Biochemist: A cysteine with a second cysteine right beside it marks this site on a bacterial KTSC domain-containing protein. Our binder is a nanobody, numbered sequentially along the chain rather than by an antibody scheme.

The target is: MERYKNTGGNSGISFFETGTDYILVKFSDTARPYKYSYQKAGCCHVEKMKALARKGSGLNTYINQYVKDLYD

The starting nanobody is: QVQLQESGGGLVQPGGSLRLSCAASGRTISNYNMSWFRQAPGKEREFVAVAAKGGGTKFYADSVQGRFTVSRDDAKNTVYLQMNSLKPEDTAVYYCAIEIRGSGGDHRLYWGQGTQVTVSS

Predicted starting complex, target first:
């Protein structure tokens, strides 16, 4: 997995990993990563999340606002 | 049930421009997110751009941001990809896709046939 830069400071995300149709997000306070797939969250959300993950800010806020329950 | 046909591909020099079209039939696209993907030889298919339904957000892969513009004309049931400042790295088969949510709540992408874009060195 790749380290999430967390340039905004106090994000709850430590790591992420991207695949063709998904993103894995490892939250600091959980034992396992969460998978957000095209199938569950839709292509639009997943691709936006990949962009935020690579940027290193805004990913946790986006998850809470738009995809909170849309993991595999 | 839904069919997508891409067109407008071709051979272009680096720095050139092309405009791709994706004509949809079997469904009206007005209520669906429409997207472009591409697949270069030996690589997996990758996301390029999305035009969200309802005049919503457009956004792009980092590699094409600022050079490509996605648009949609729901009255003509057609989606477009304007590609400017083309680079050899943009050489690929470009696919249009429609995102449809099934009755179980899962999303699926349905793909067009693809159109070849070749940017000569």

How do they meet?

Structural biologist: Every structure and outcome here is computed, not measured. The site is mostly helical and surrounds the target's Cys43 and Cys44. The nanobody's CDR3 lies along the target's Tyr38 to Cys43, while its framework Phe37 and Phe47 flank that cysteine. Phe59, in CDR2, rests against the target's Glu47 and Lys48. Each mutant is built on the best design so far, the incumbent.

Biochemist: Is binding preserved in the nanobody's H107F mutant?

Structural biologist: Preserved and improved, the prediction says. His107, in CDR3, makes a backbone hydrogen bond with the target's Gln39 and touches Gln39 and Gly42. Phenylalanine keeps all that and also reaches the target's Lys40 and Ala41, while the neighbouring Asp106 settles closer against Lys40. The larger, nonpolar ring probably covers this stretch better. H107F becomes the incumbent.

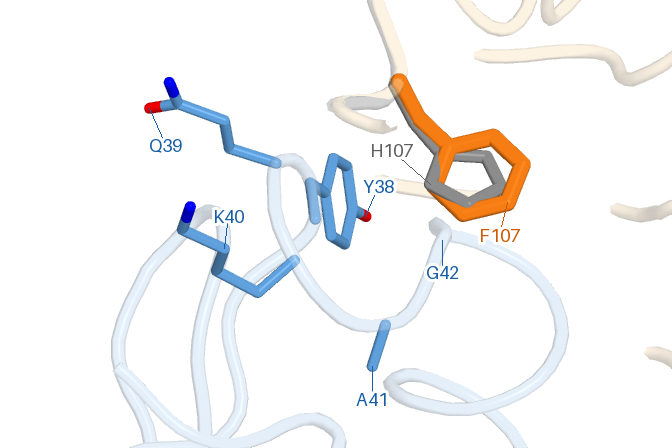
H107F beside the target's Tyr38 to Gly42, with the old side chain gray, the new one orange and target residues blue. In every panel, a dashed line is a polar contact in that particular model; the description keeps to bonds found in a majority of the models.

Biochemist: Does binding rise after D106H?

Structural biologist: No, it is predicted to fall. Asp106, also in CDR3, hydrogen-bonds to the target's Gln39 and forms a salt bridge with its Lys40. Histidine keeps the hydrogen bond but loses Lys40 altogether, which suggests the negative charge matters. Asp106 stays.

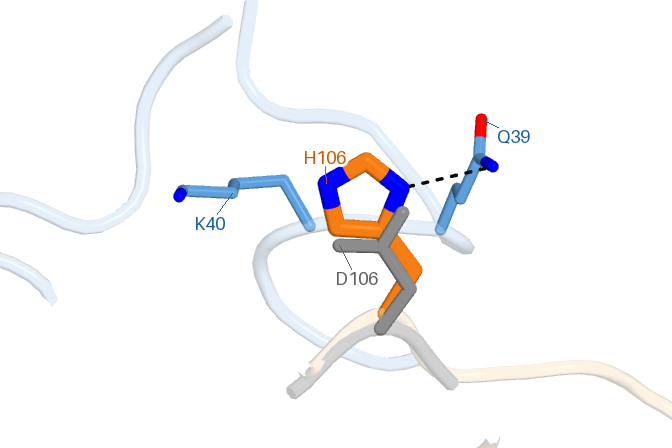
D106H with the target's Gln39 and Lys40.

Biochemist: Rank S35N+F107R+L109F against the incumbent.

Structural biologist: The incumbent is predicted to bind far more strongly. In it, CDR1's Ser35 grazes the target's Cys43, Phe107 covers Gln39 to Gly42, and CDR3's Leu109 sits against Tyr38 and Cys43. The mutant has no reliable placement, so its contacts can't be read. A positive charge near the target's Lys40 or crowding around Cys43 could be responsible, but no change is isolated.

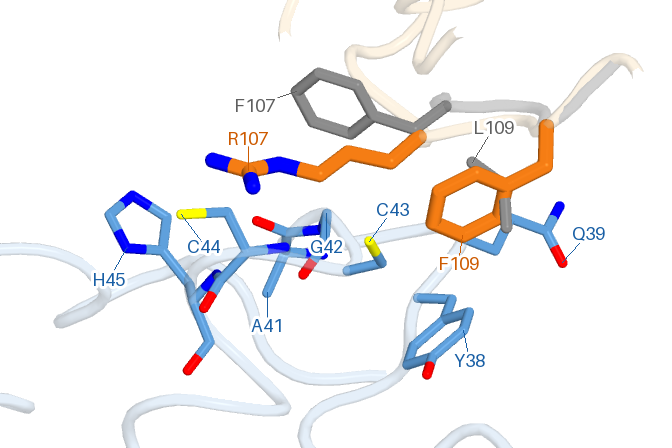
F107R and L109F laid onto the earlier design's pose, near the target's Tyr38, Gln39 and Ala41 to His45.

Biochemist: How does F107T look for binding?

Structural biologist: Poor; modelled binding deteriorates. Threonine retains the backbone hydrogen bond to the target's Gln39, but its only snug contact is with Gly42, and the nanobody's Asp106 fits less closely against Lys40. The backbone bond alone apparently can't replace the ring's coverage, so Phe107 stays.

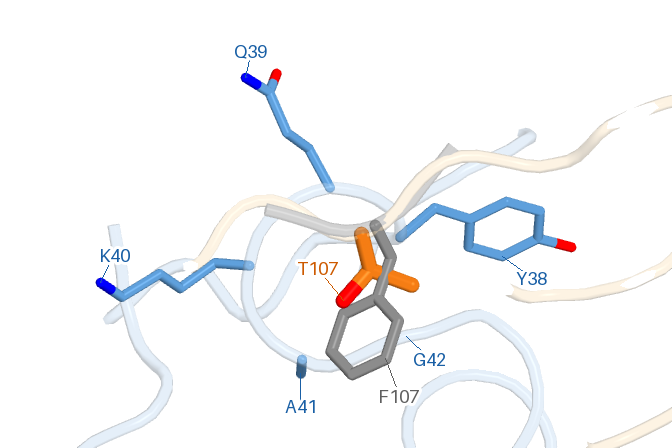
F107T alongside the target's Tyr38 to Gly42.

Biochemist: Tell me plainly whether Y32H+L109I helps or harms.

Structural biologist: It helps predicted binding. Position 32, in CDR1, has no lasting contact as either residue. Ile109 meets the target's Tyr38 and Cys43 just as leucine does, and Phe107 slips away from Lys40. Isoleucine's different branching may suit that hydrophobic patch, but the contacts don't explain the gain or tell us which change supplies it. Both are carried forward.

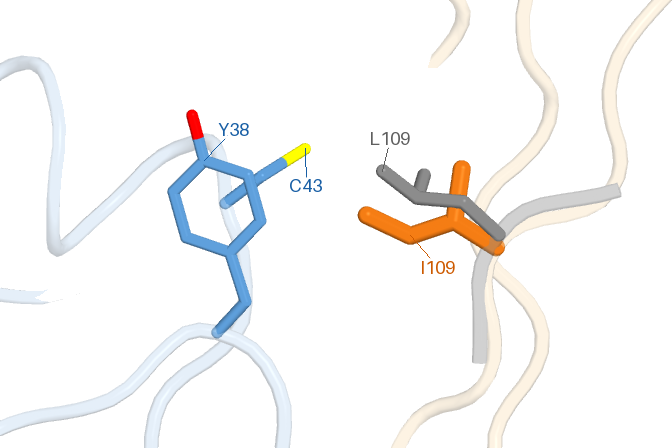
L109I with the target's Tyr38 and Cys43.

Biochemist: Is binding preserved with D106L?

Structural biologist: No, the model has it reduced. Leucine still lies against the target's Gln39 and Lys40, but it can form neither the hydrogen bond nor the salt bridge. Nonpolar contact seems a poor substitute here, and the incumbent stands.

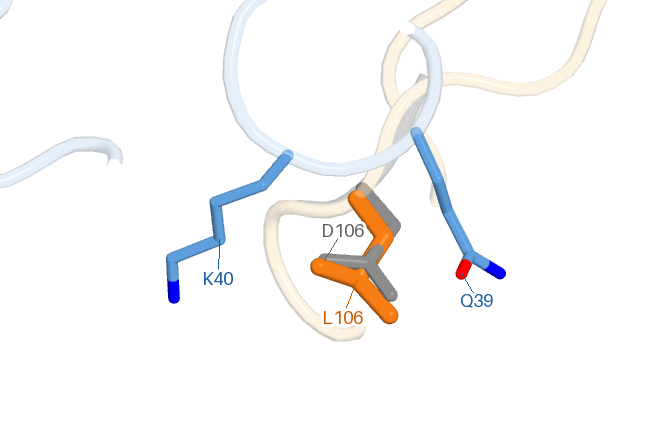
D106L next to the target's Gln39 and Lys40.

Biochemist: Does binding rise after A52Y+T57S+G102L?

Structural biologist: Yes, it is predicted to rise. None of the original residues holds a steady contact. In CDR2, Tyr52 now brushes the target's Cys44, while Ser57 stays clear, as does Leu102 in CDR3. Elsewhere, the nanobody's Asn33 comes against Cys44 and Phe107 regains Lys40, though Phe59 leaves Glu47. Better enclosure of Cys44 is a plausible reason, but the credit belongs to the group. This is the new incumbent.

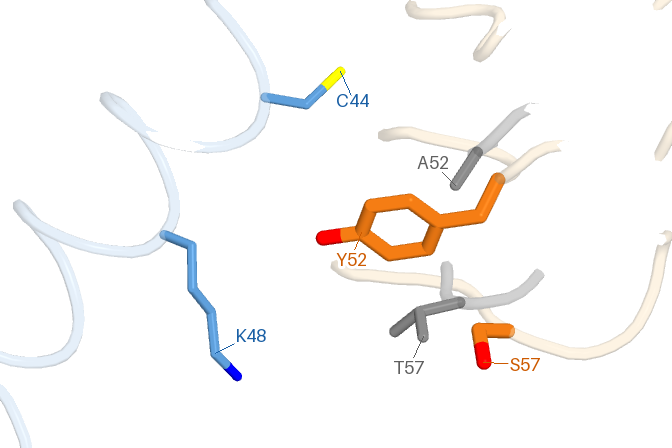
A52Y and T57S with the target's Cys44 and Lys48.

Biochemist: Which binds more strongly, G104S+D106L or the incumbent?

Structural biologist: Neither; they look equivalent in the prediction. Leu106 again gives up the polar bonds to the target's Gln39 and Lys40, and position 104, in CDR3, stays off the target. Serine is less flexible than glycine and might compensate by steadying the loop, although the background also differs from that of the lone D106L mutant. We keep the incumbent.

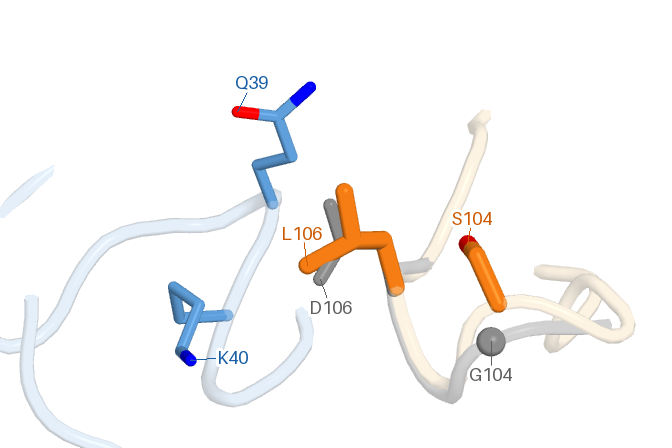
D106L and G104S with the target's Gln39 and Lys40.

Biochemist: How does T28S+K53R+D106L look?

Structural biologist: Poor, with weaker binding expected. Positions 28 in CDR1 and 53 in CDR2 make no sustained contact before or after. The visible loss is once more Asp106's hydrogen bond and salt bridge to the target's Gln39 and Lys40, the likeliest cause. Nothing is kept.

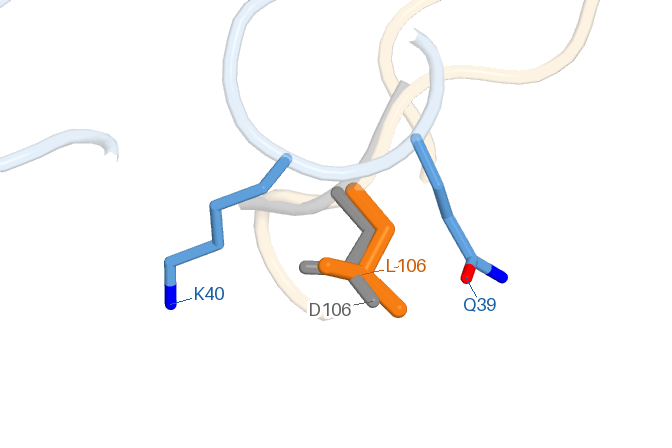
D106L facing the target's Gln39 and Lys40.

Biochemist: Does K53R+D106L help or harm?

Structural biologist: It harms computed binding. Arg53 remains out of contact, Leu106 lacks the polar bonds, and the nanobody's Phe37 also loses its contact with the target's Cys43. The drop occurs with or without T28S, so that change isn't needed to explain it. The incumbent remains.

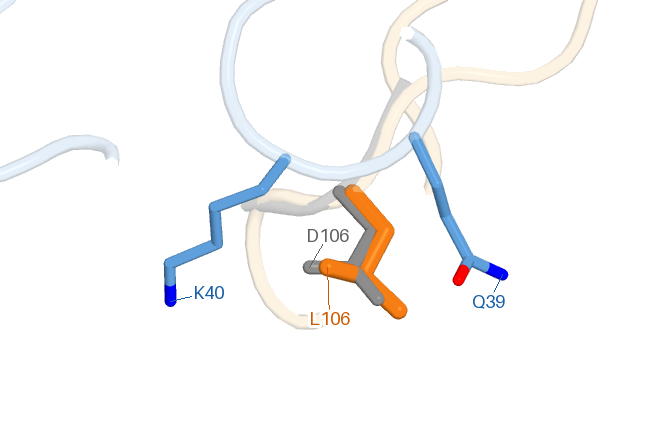
D106L against the target's Gln39 and Lys40.

Biochemist: Is binding preserved in S103R+G104S+D106L?

Structural biologist: Yes, essentially preserved in the model, though without a gain to carry forward. CDR3 positions 103 and 104 don't engage the target either way, and Leu106 touches Gln39 and Lys40 without bonding to them. So far, D106L breaks even only when G104S accompanies it. That fits compensation within the loop, which the contacts themselves don't reveal.

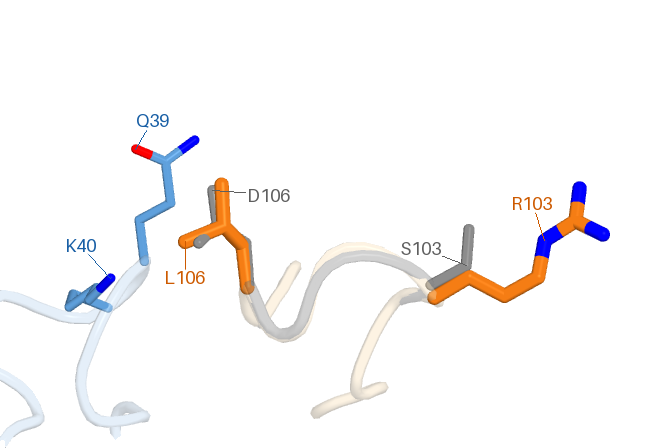
D106L and S103R with the target's Gln39 and Lys40.

Biochemist: Does binding rise after N33D+V50A?

Structural biologist: No, the prediction is that it falls. Asn33 in CDR1 and Val50 in CDR2 both touch the target's Cys44, and so do their replacements. Tyr52 even moves in and hydrogen-bonds to the Cys44 backbone, and Phe59 recovers Glu47, so the contacts don't account for the decline. Aspartate may be costly to bury, or alanine too small to fill the space. Both changes are dropped.

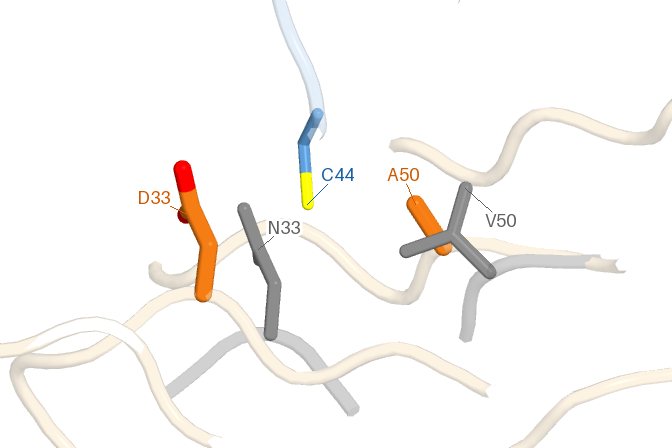
V50A and N33D around the target's Cys44.

Biochemist: Rank T28S+G104S against the incumbent.

Structural biologist: Their predicted binding is about equal. Neither position has a persistent contact with the target, before or after. Even with Asp106 in place, G104S brings no evident gain in this pairing, so any benefit it has may depend on context. The incumbent is unchanged.

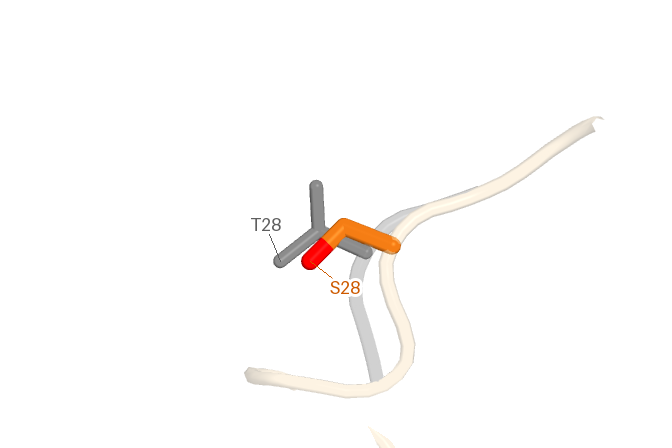
T28S, with no target residue close enough to be drawn.

Biochemist: How does F59Y+D106N look?

Structural biologist: Very poor; predicted binding deteriorates sharply. Tyr59 rests against the target's Lys48 and Ala51 as phenylalanine does. Asn106, although nearly aspartate's shape, loses both the hydrogen bond to Gln39 and all contact with Lys40. That again points to the charge, but the added hydroxyl at 59 may share the blame. Neither change is adopted.

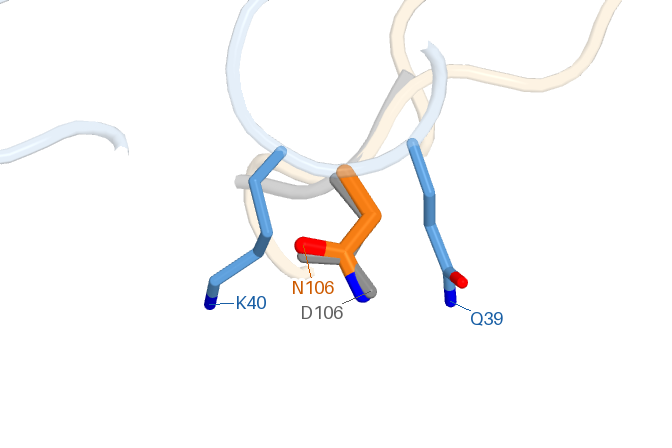
D106N with the target's Gln39 and Lys40.

Biochemist: Plainly, does F59Y+E99S+D106V help or harm?

Structural biologist: It harms predicted binding severely, and the model finds no trustworthy arrangement for the complex. In the incumbent, CDR3's Glu99 lies against the target's Gly42 and Cys43 and hydrogen-bonds to the Cys43 backbone. Serine is probably too short for that, and valine can't replace Asp106's salt bridge. Removing both acidic anchors could explain the result, though F59Y is present too. The incumbent holds.

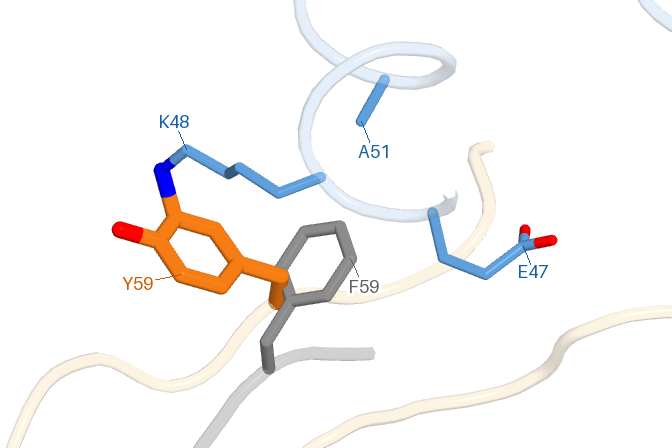
F59Y with the target's Glu47, Lys48 and Ala51.

Biochemist: Is binding preserved in V50L+F107P?

Structural biologist: Yes, it is predicted to stay about level. Leu50 keeps contact with the target's Cys44. Proline has no backbone NH to donate, and the bond from 107 to Gln39 disappears, as does Asp106's hold on Gln39. Yet Pro107 still touches Gln39, Lys40 and Gly42, more of that stretch than threonine does, and the nanobody's Phe37 picks up Glu47. Coverage may matter more than the backbone bond, or Leu50 may make up the difference. We stay with the incumbent.

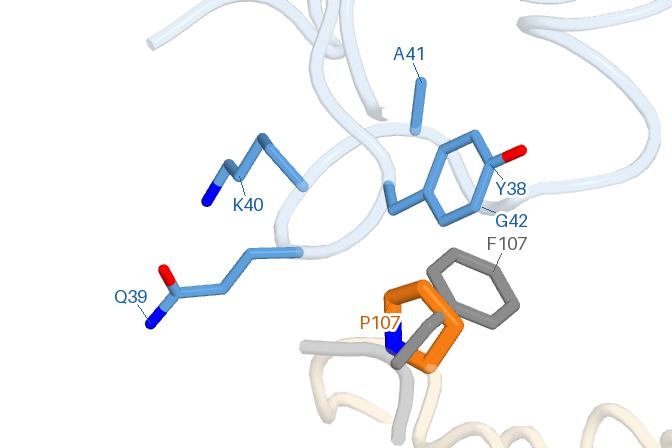
F107P beside the target's Tyr38 to Gly42.

Biochemist: Does binding rise after S35T+G104S?

Structural biologist: Yes, modelled binding rises. Thr35, like serine, only skims the target's Cys43 and Cys44, and Ser104 stays out of contact. Because G104S gives no gain alongside T28S, I suspect threonine's extra methyl group improves the fit by the cysteines. However, S35T never appears alone, and no new contact confirms that idea. Both changes are kept.

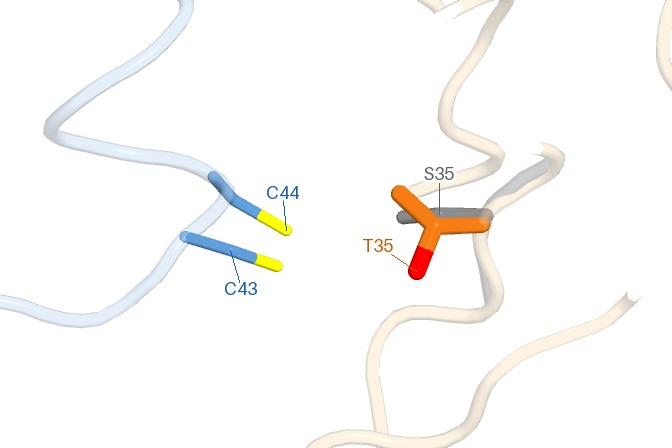
S35T with the target's Cys43 and Cys44.

Biochemist: Which design is best overall?

Structural biologist: That last mutant, which differs from the start by Y32H+S35T+A52Y+T57S+G102L+G104S+H107F+L109I. It is predicted to bind far better than the starting nanobody, with a confidently modelled interface.

Its sequence is: QVQLQESGGGLVQPGGSLRLSCAASGRTISNHNMTWFRQAPGKEREFVAVAYKGGGSKFYADSVQGRFTVSRDDAKNTVYLQMNSLKPEDTAVYYCAIEIRLSSGDFRIYWGQGTQVTVSS

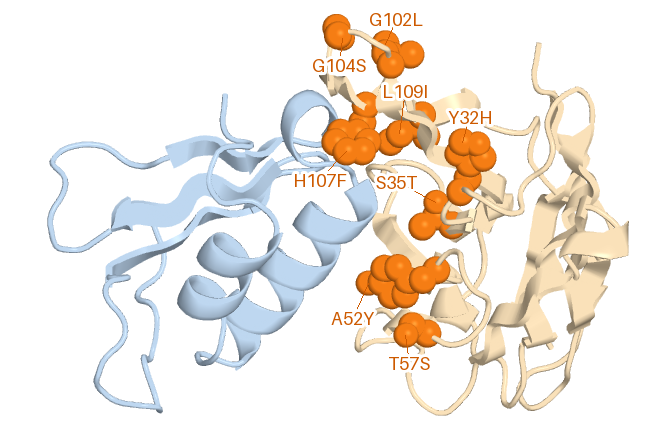
The whole final complex, with the target pale blue, the nanobody pale orange and side chains that differ from the start as orange spheres.

Biochemist: So what does this target want from a binder?

Structural biologist: The predictions favor a CDR3 that combines nonpolar coverage with well-placed acids. Phenylalanine at 107 spans the target's Gln39 to Gly42, and it is the only improvement shown by a single change. Aspartate at 106 pairs with Gln39 and Lys40, and glutamate at 99 reaches the Cys43 backbone.

Around the cysteines, the favored design puts aliphatic Ile109 and aromatic Phe37 against the target's Tyr38 and Cys43, with Asn33 and Val50 at Cys44 and a small Thr35 nearby. Further out, the nanobody's Phe47 meets Glu47, its Phe59 meets Lys48 and Ala51, and its Glu44 hydrogen-bonds to Thr20. Those outer contacts are never tested individually.

The predictions argue against a small polar residue at 107 and against removing the charge at 106, which at best breaks even. They also disfavor N33D+V50A, S35N+F107R+L109F and both combinations containing F59Y, although the responsible change in each remains uncertain.